A tryptophan on a helix is the most distinctive residue of this site on a dual specificity protein phosphatase from Paramecium. The site also takes in nearby loops with aromatic, small and charged side chains.

Target sequence: MLNHNIALVMSLDNEIKDKGNLFVGGWESIKLIKDQQINAVLSAVWFGCKSLDKNVEHLIIKAEDNPNYEMSKHFEESVKFINDNLKITNVLVHCAAGISRSVCLIIAYMIKIHKIKPQDALMKIQQNRKWANPNDGFKKQLEKYYNEVIEGVQ

Starting minibinder, 68 residues: QPIEDMSLDQLMDLIVRAKVAEYAAANPDRPEEAERRFYKEEDPNVVARELAQLRAIQEERRERRRRQ

Predicted structure:
Amino acid sequence: MLNHNIALVMSLDNEIKDKGNLFVGGWESIKLIKDQQINAVLSAVWFGCKSLDKNVEHLIIKAEDNPNYEMSKHFEESVKFINDNLKITNVLVHCAAGISRSVCLIIAYMIKIHKIKPQDALMKIQQNRKWANPNDGFKKQLEKYYNEVIEGVQ
Amino acid sequence: QPIEDMSLDQLMDLIVRAKVAEYAAANPDRPEEAERRFYKEEDPNVVARELAQLRAIQEERRERRRRQ
């Protein structure tokens, strides 16, 4: 049976009248981007992805779902991509299963932009994607990122 | 990495990578389009069955490891 869904993570509410919804999913979510009016996609996969339709902004991050993989080197680029595009469109962040890599990058965004603690961010995502669970290495990297963002320390 | 140590996300990566390779081999004149064709054409139910098969193998190996 189909194991990959697109799930709403949050609506961005800000001064700008146009606001985008942030979505998470696995590989199958790509088939739904037109229906969900998604014009920006962040792919966190270890294999290459071809460009989508020309009107879709597409950031591809080559990433492994491995506790020893340094996901944190991608946090700032990913946060900027998500934040900038949510001002003008719905955004999808996906990996193969939509459980670890994509969730990790979304939590980094929630940490940086909304100052949310990693565990609270994970719980918010789990409201609509109950299987969301970054690997333990990614969780440690997210805790370090949170401390750096909140305390202003390296 | 042994299959019994892989996460669900990693097992899905294996399936997707293998499928993309099949698409490349099936269309040797345009192997660079294999990923796009996989995303457009592949039946999600086939992928779900393959994932279930890999998880079953994974559990068998985990159980064998426990008995040692």
């Amino acid at each position: 049976m189909l194991n990959h869904n697109i799930a709403l993570v949050m609506s961005l509410d800000n001064e700008i009248k146009d606001k985008g919804n942030l979505f998470v999913g696995g590989w199958e979510s790509i088939k739904l981007i037109k229906d969900q009016q998604i014009n920006a996609v962040l792919s966190a996969v270890w294999f290459g992805c071809k460009s989508l339709d020309k009107n879709v902004e597409h950031l591809i991050i080559k990433a492994e779902d491995n506790p020893n993989y340094e996901m944190s080197k991608h946090f700032e680029e990913s946060v900027k991509f998500i934040n900038d595009n949510l001002k003008i469109t719905n955004v999808l962040v996906h990996c193969a299963a939509g459980i670890s890599r994509s969730v990790c990058l979304i939590i980094a965004y929630m940490i940086k932009i909304h100052k949310i603690k990693p565990q609270d961010a994970l719980m918010k995502i789990q409201q609509n994607r109950k299987w969301a669970n970054p690997n333990d290495g990614f969780k440690k990297q997210l805790e370090k990122y949170y401390n750096e963002v909140i305390e202003g320390v390296q | 990495q042994p299959i019994e140590d892989m996460s669900l996300d990693q097992l899905m990566d294996l399936i997707v990578r293998a499928k993309v390779a099949e698409y490349a081999a099936a269309n040797p004149d345009r192997p660079e389009e294999a990923e796009r064709r996989f995303y457009k054409e592949e039946d999600p139910n086939v992928v779900a069955r393959e994932l279930a098969q890999l998880r079953a193998i994974q559990e068998e190996r985990r159980e064998r490891r426990r008995r040692q």

All structures and binding effects described here were computed, and would need experiments to confirm them.

## Step 1: V16F and Y39L

Combining V16F in binder helix 1 with Y39L in helix 2 was predicted to be deleterious. Neither the starting design nor this variant could be placed reliably on the target, so contacts offered no explanation.

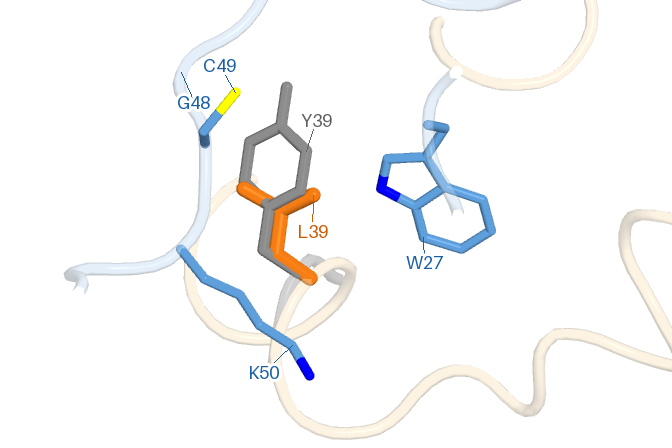
Y39L near target W27, G48, C49 and K50, with the old binder laid onto the new pose; close-ups show the old side chain gray, the new one orange and target residues blue. Throughout, dashed lines are the polar contacts of just the one model drawn; the text goes by what most predictions agree on, which may be fewer bonds.

## Step 2: E33Q and P44E

Computed binding went down with E33Q in helix 2 and P44E in helix 3. The pair removed one acid and introduced another in place of a rigid proline, but the binding mode stayed uncertain, as did the cause.

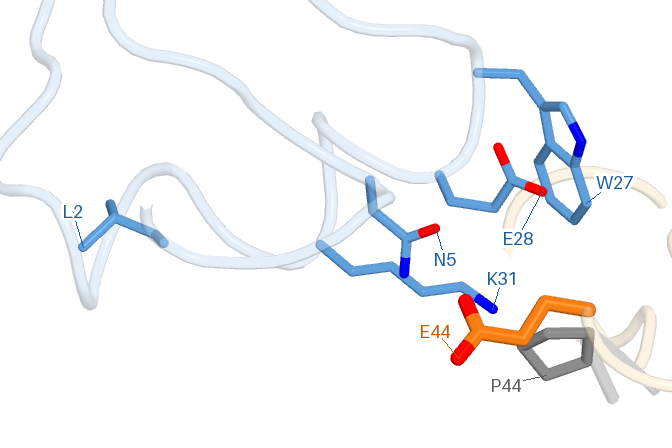
P44E with target L2, N5, W27, E28 and K31.

## Step 3: L8I

L8I in helix 1 was predicted to be neutral. Moving the branch point of this hydrophobic side chain left the placement unresolved, and the starting design remained the parent.

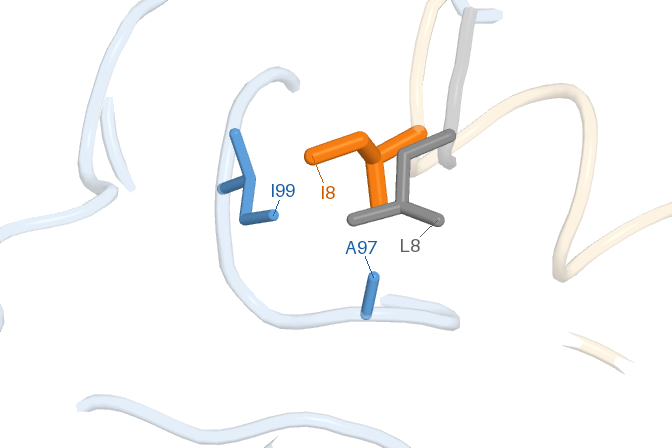
L8I beside target A97 and I99.

## Step 4: E32W and F38A

With E32W and F38A, both in helix 2, the design was expected to be a weaker binder. One aromatic side chain was added and another removed, with no dependable structure to interpret either change.

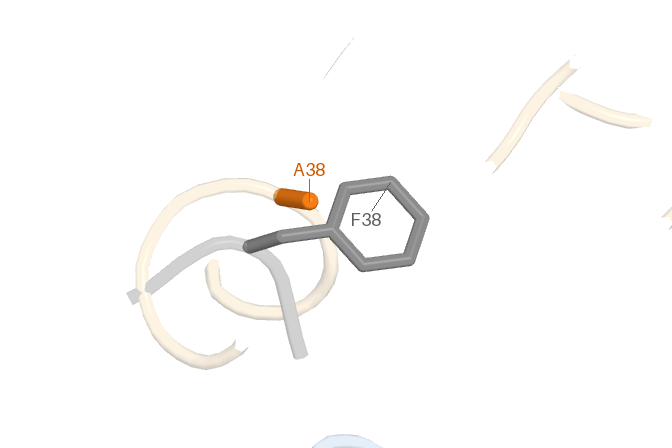
F38A, with the old binder laid onto the new pose and no target residue close enough to draw.

## Step 5: L8I and V16I

Pairing L8I with V16I raised computed binding sharply, and this variant became the parent. Helix 1 now had a defined position: binder I8 lay against target L2 and I99, and binder I16 against target W27, F47 and A96. Since L8I alone had been neutral, the extra carbon at position 16 probably made the difference by filling a hydrophobic gap, although it may have needed I8 alongside it.

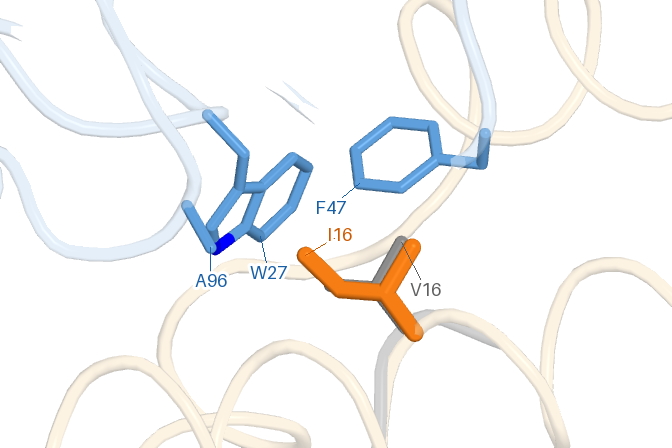
V16I among target W27, F47 and A96.

## Step 6: I8D and V47I

I8D, together with V47I in helix 3, was predicted to be severely damaging. In the parent, binder I8 had met target L2 and I99, and binder V47 had met target W27; the variant had no reliable placement. A charge on a hydrophobic patch or crowding at the tryptophan could have been responsible.

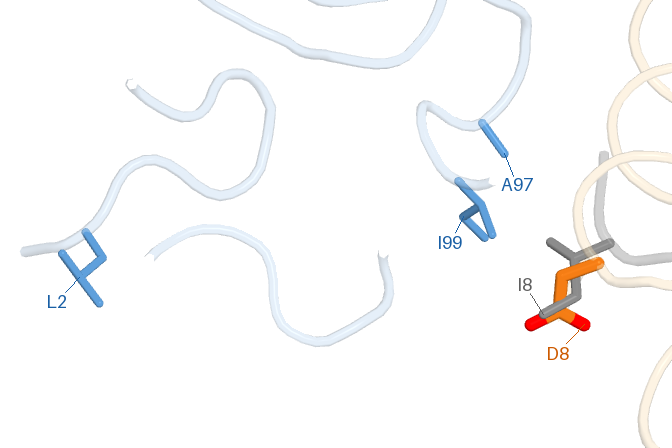
I8D with target L2, A97 and I99.

## Step 7: K40D and E42T

K40D in helix 2 and E42T in the following loop were predicted to be highly advantageous, and both were carried forward. Each position kept its backbone hydrogen bond to target K31, and position 42 stayed against target W27. Binder D40 added a salt bridge to target K50, while binder Y39 traded contact with target F47 for a hydrogen bond to the target G48 backbone. Charge reversal near a lysine plausibly helped, but neither substitution was tested alone.

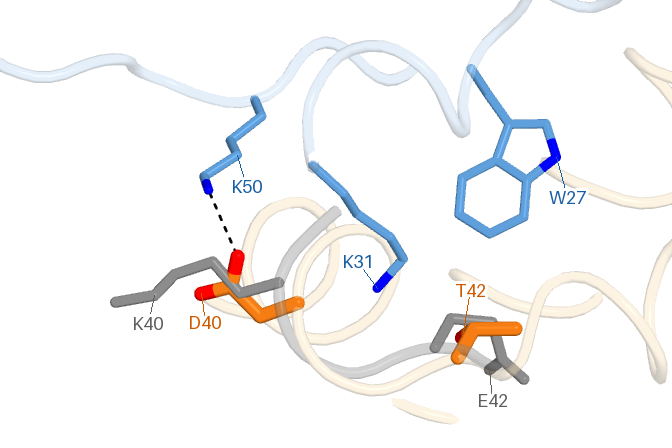
E42T and K40D with target W27, K31 and K50.

## Step 8: M12L and I16F

M12L and I16F in helix 1 made the design much less likely to bind, by the model. Binder L12 still touched target A96 and A97, and F16 reached target F47 as well as W27 and A96. However, binder R17, E35 and T42 lost their respective contacts with target F47, C49 and W27, suggesting that the new shapes disturbed the wider fit.

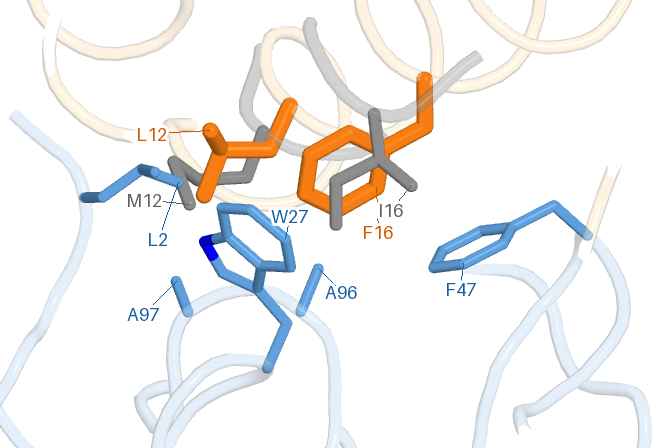
I16F and M12L with target L2, W27, F47, A96 and A97.

## Step 9: I16L and E41W

Computed binding fell steeply with I16L and the helix 2 substitution E41W. Binder L16 kept target W27 but exchanged A96 for F47. Binder W41 found no lasting partner, where E41 had grazed target K31. Hydrogen bonds from binder D9 and Y39 to the target backbone also disappeared, perhaps because the helices shifted.

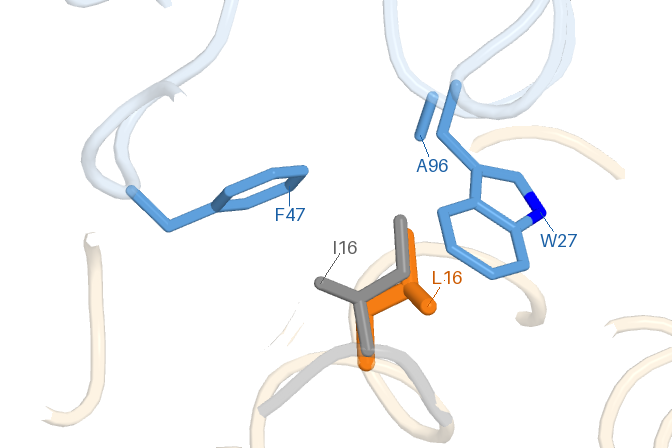
I16L among target W27, F47 and A96.

## Step 10: T42L

T42L alone was predicted to be strongly deleterious. Binder T42 had rested on target W27 and made a backbone hydrogen bond to target K31; with leucine, the binder no longer docked convincingly. Both glutamate and threonine had supported docking, so this loop position may prefer a polar side chain.

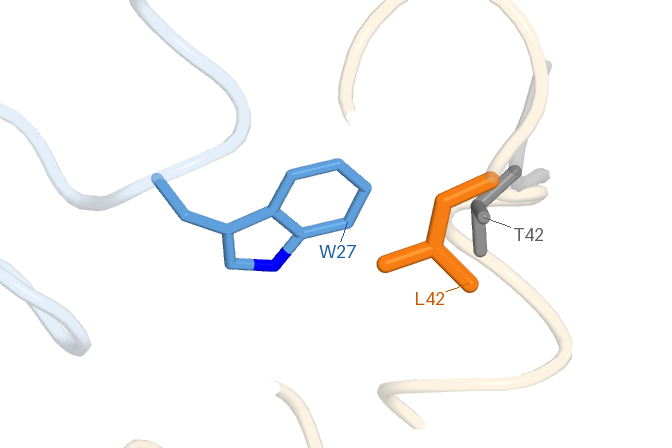
T42L near target W27, with the variant laid onto the parent's pose.

## Step 11: D9E and F38V

The variant carrying D9E in helix 1 and F38V was expected to be a much weaker binder. The longer E9 kept the salt bridge to target R101 and added hydrogen bonds to the backbone of target A96, A97 and I99, though it remained near the like-charged target D65. Binder V38 only brushed target W27, which F38 had packed against. Losing that aromatic contact may have outweighed the new bonds, but the effects were not separated.

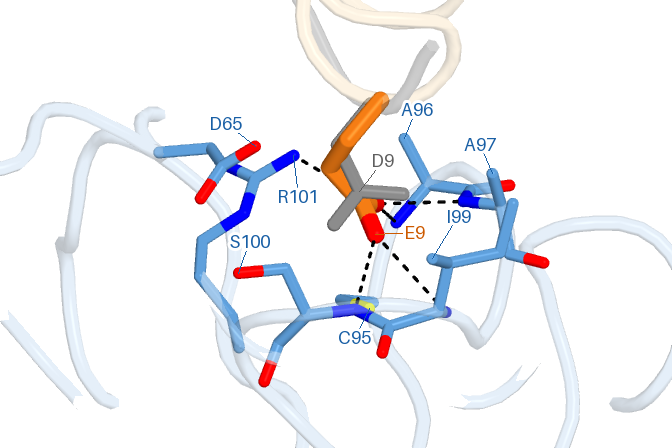
D9E with target D65, C95, A96, A97, I99, S100 and R101.

## Step 12: I8E and E22R

I8E and E22R, both in helix 1, lowered computed binding greatly. Binder E8 still lay against target I99, and position 22 had no consistent target partner before or after. The contacts changed too little to explain the drop, although holding a carboxylate against a hydrophobic side chain is usually costly.

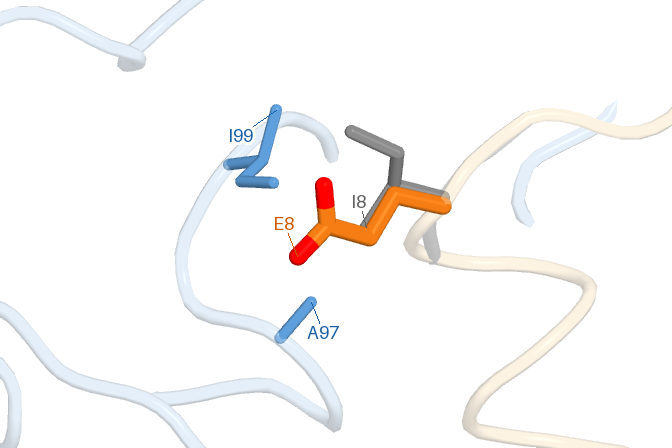
I8E beside target A97 and I99.

## Step 13: F38W and V47F

F38W with V47F was predicted to be very damaging. Binder F38 and V47 had both leaned on target W27, and enlarging them together left no trustworthy binding mode. The space around that tryptophan may have been too tight for one or both replacements.

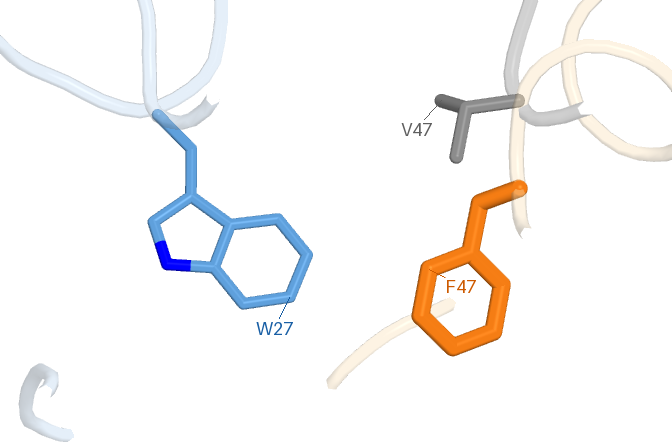
V47F beside target W27.

## Step 14: R36D

R36D in helix 2 was predicted to be beneficial and entered the parent. The arginine had only skimmed target K50, whereas the aspartate settled against target K50 and S51 and hydrogen-bonded to the serine's side chain and backbone. Binder E35 also gained a hydrogen bond to the target C49 backbone. A short, negative acceptor apparently suited this lysine-bearing loop.

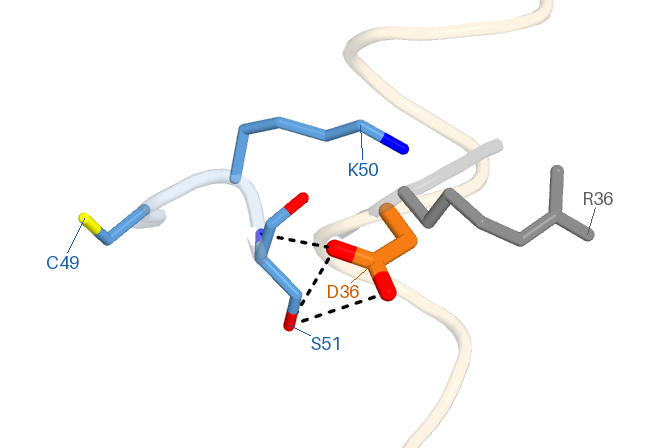
R36D with target C49, K50 and S51.

## Step 15: M12Y

By the model, M12Y made the design less likely to bind. The tyrosine retained contact with target A96 and A97 and added W27, so lost contacts were not the explanation. Flexible methionine may simply have fitted the two alanines better than a rigid ring.

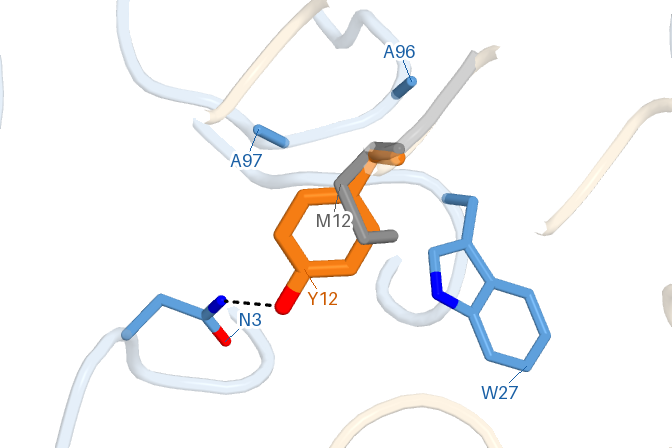
M12Y with target N3, W27, A96 and A97.

## Step 16: D36Y and D40S

Computed binding dropped far below the parent's with D36Y and D40S. Binder Y36 touched target K50 but lost the hydrogen bonds to S51, and S40 could not keep the salt bridge to target K50. Binder E35 and Y39 also lost their hydrogen bonds to this loop, suggesting that the aspartates had helped hold helix 2 in place.

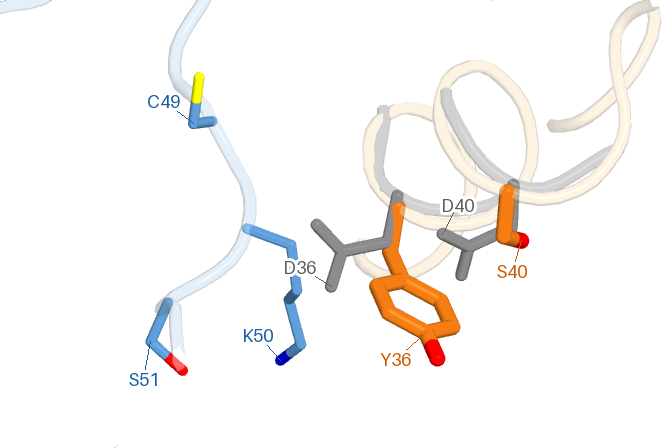
D36Y and D40S with target C49, K50 and S51.

## What the predictions favor

The best design carried L8I, V16I, R36D, K40D and E42T. It had a confidently modelled interface and was predicted to bind far better than the start.

Final sequence: QPIEDMSIDQLMDLIIRAKVAEYAAANPDRPEEAEDRFYDETDPNVVARELAQLRAIQEERRERRRRQ

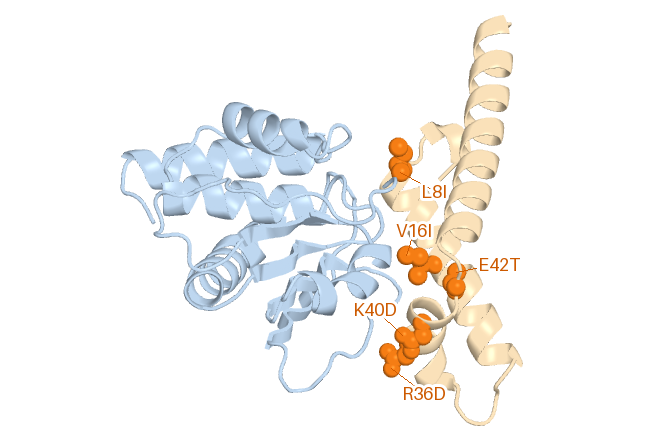
The whole final complex, with the target pale blue, the binder pale orange and side chains that differ from the start as orange spheres.

On helix 1, the predictions favor closely fitted hydrophobic side chains: isoleucine at 16 against target W27, F47 and A96, isoleucine at 8 against target I99, and methionine at 12 over target A96 and A97. Binder D9 and D13 supply salt bridges to target R101. Binder F38, Y39, T42, P44 and V47 surround target W27, while aspartates at 36 and 40 suit target S51 and K50.

The clearest things to avoid are leucine at 42 and tyrosine at 12, each tested alone. Paired substitutions also argue, less directly, against acids at 8, leucine or phenylalanine at 16, size changes at 38 and 47, and removing the aspartates at 36 and 40. Overall, the predictions favor matching shape and charge over simply adding bulk or contacts.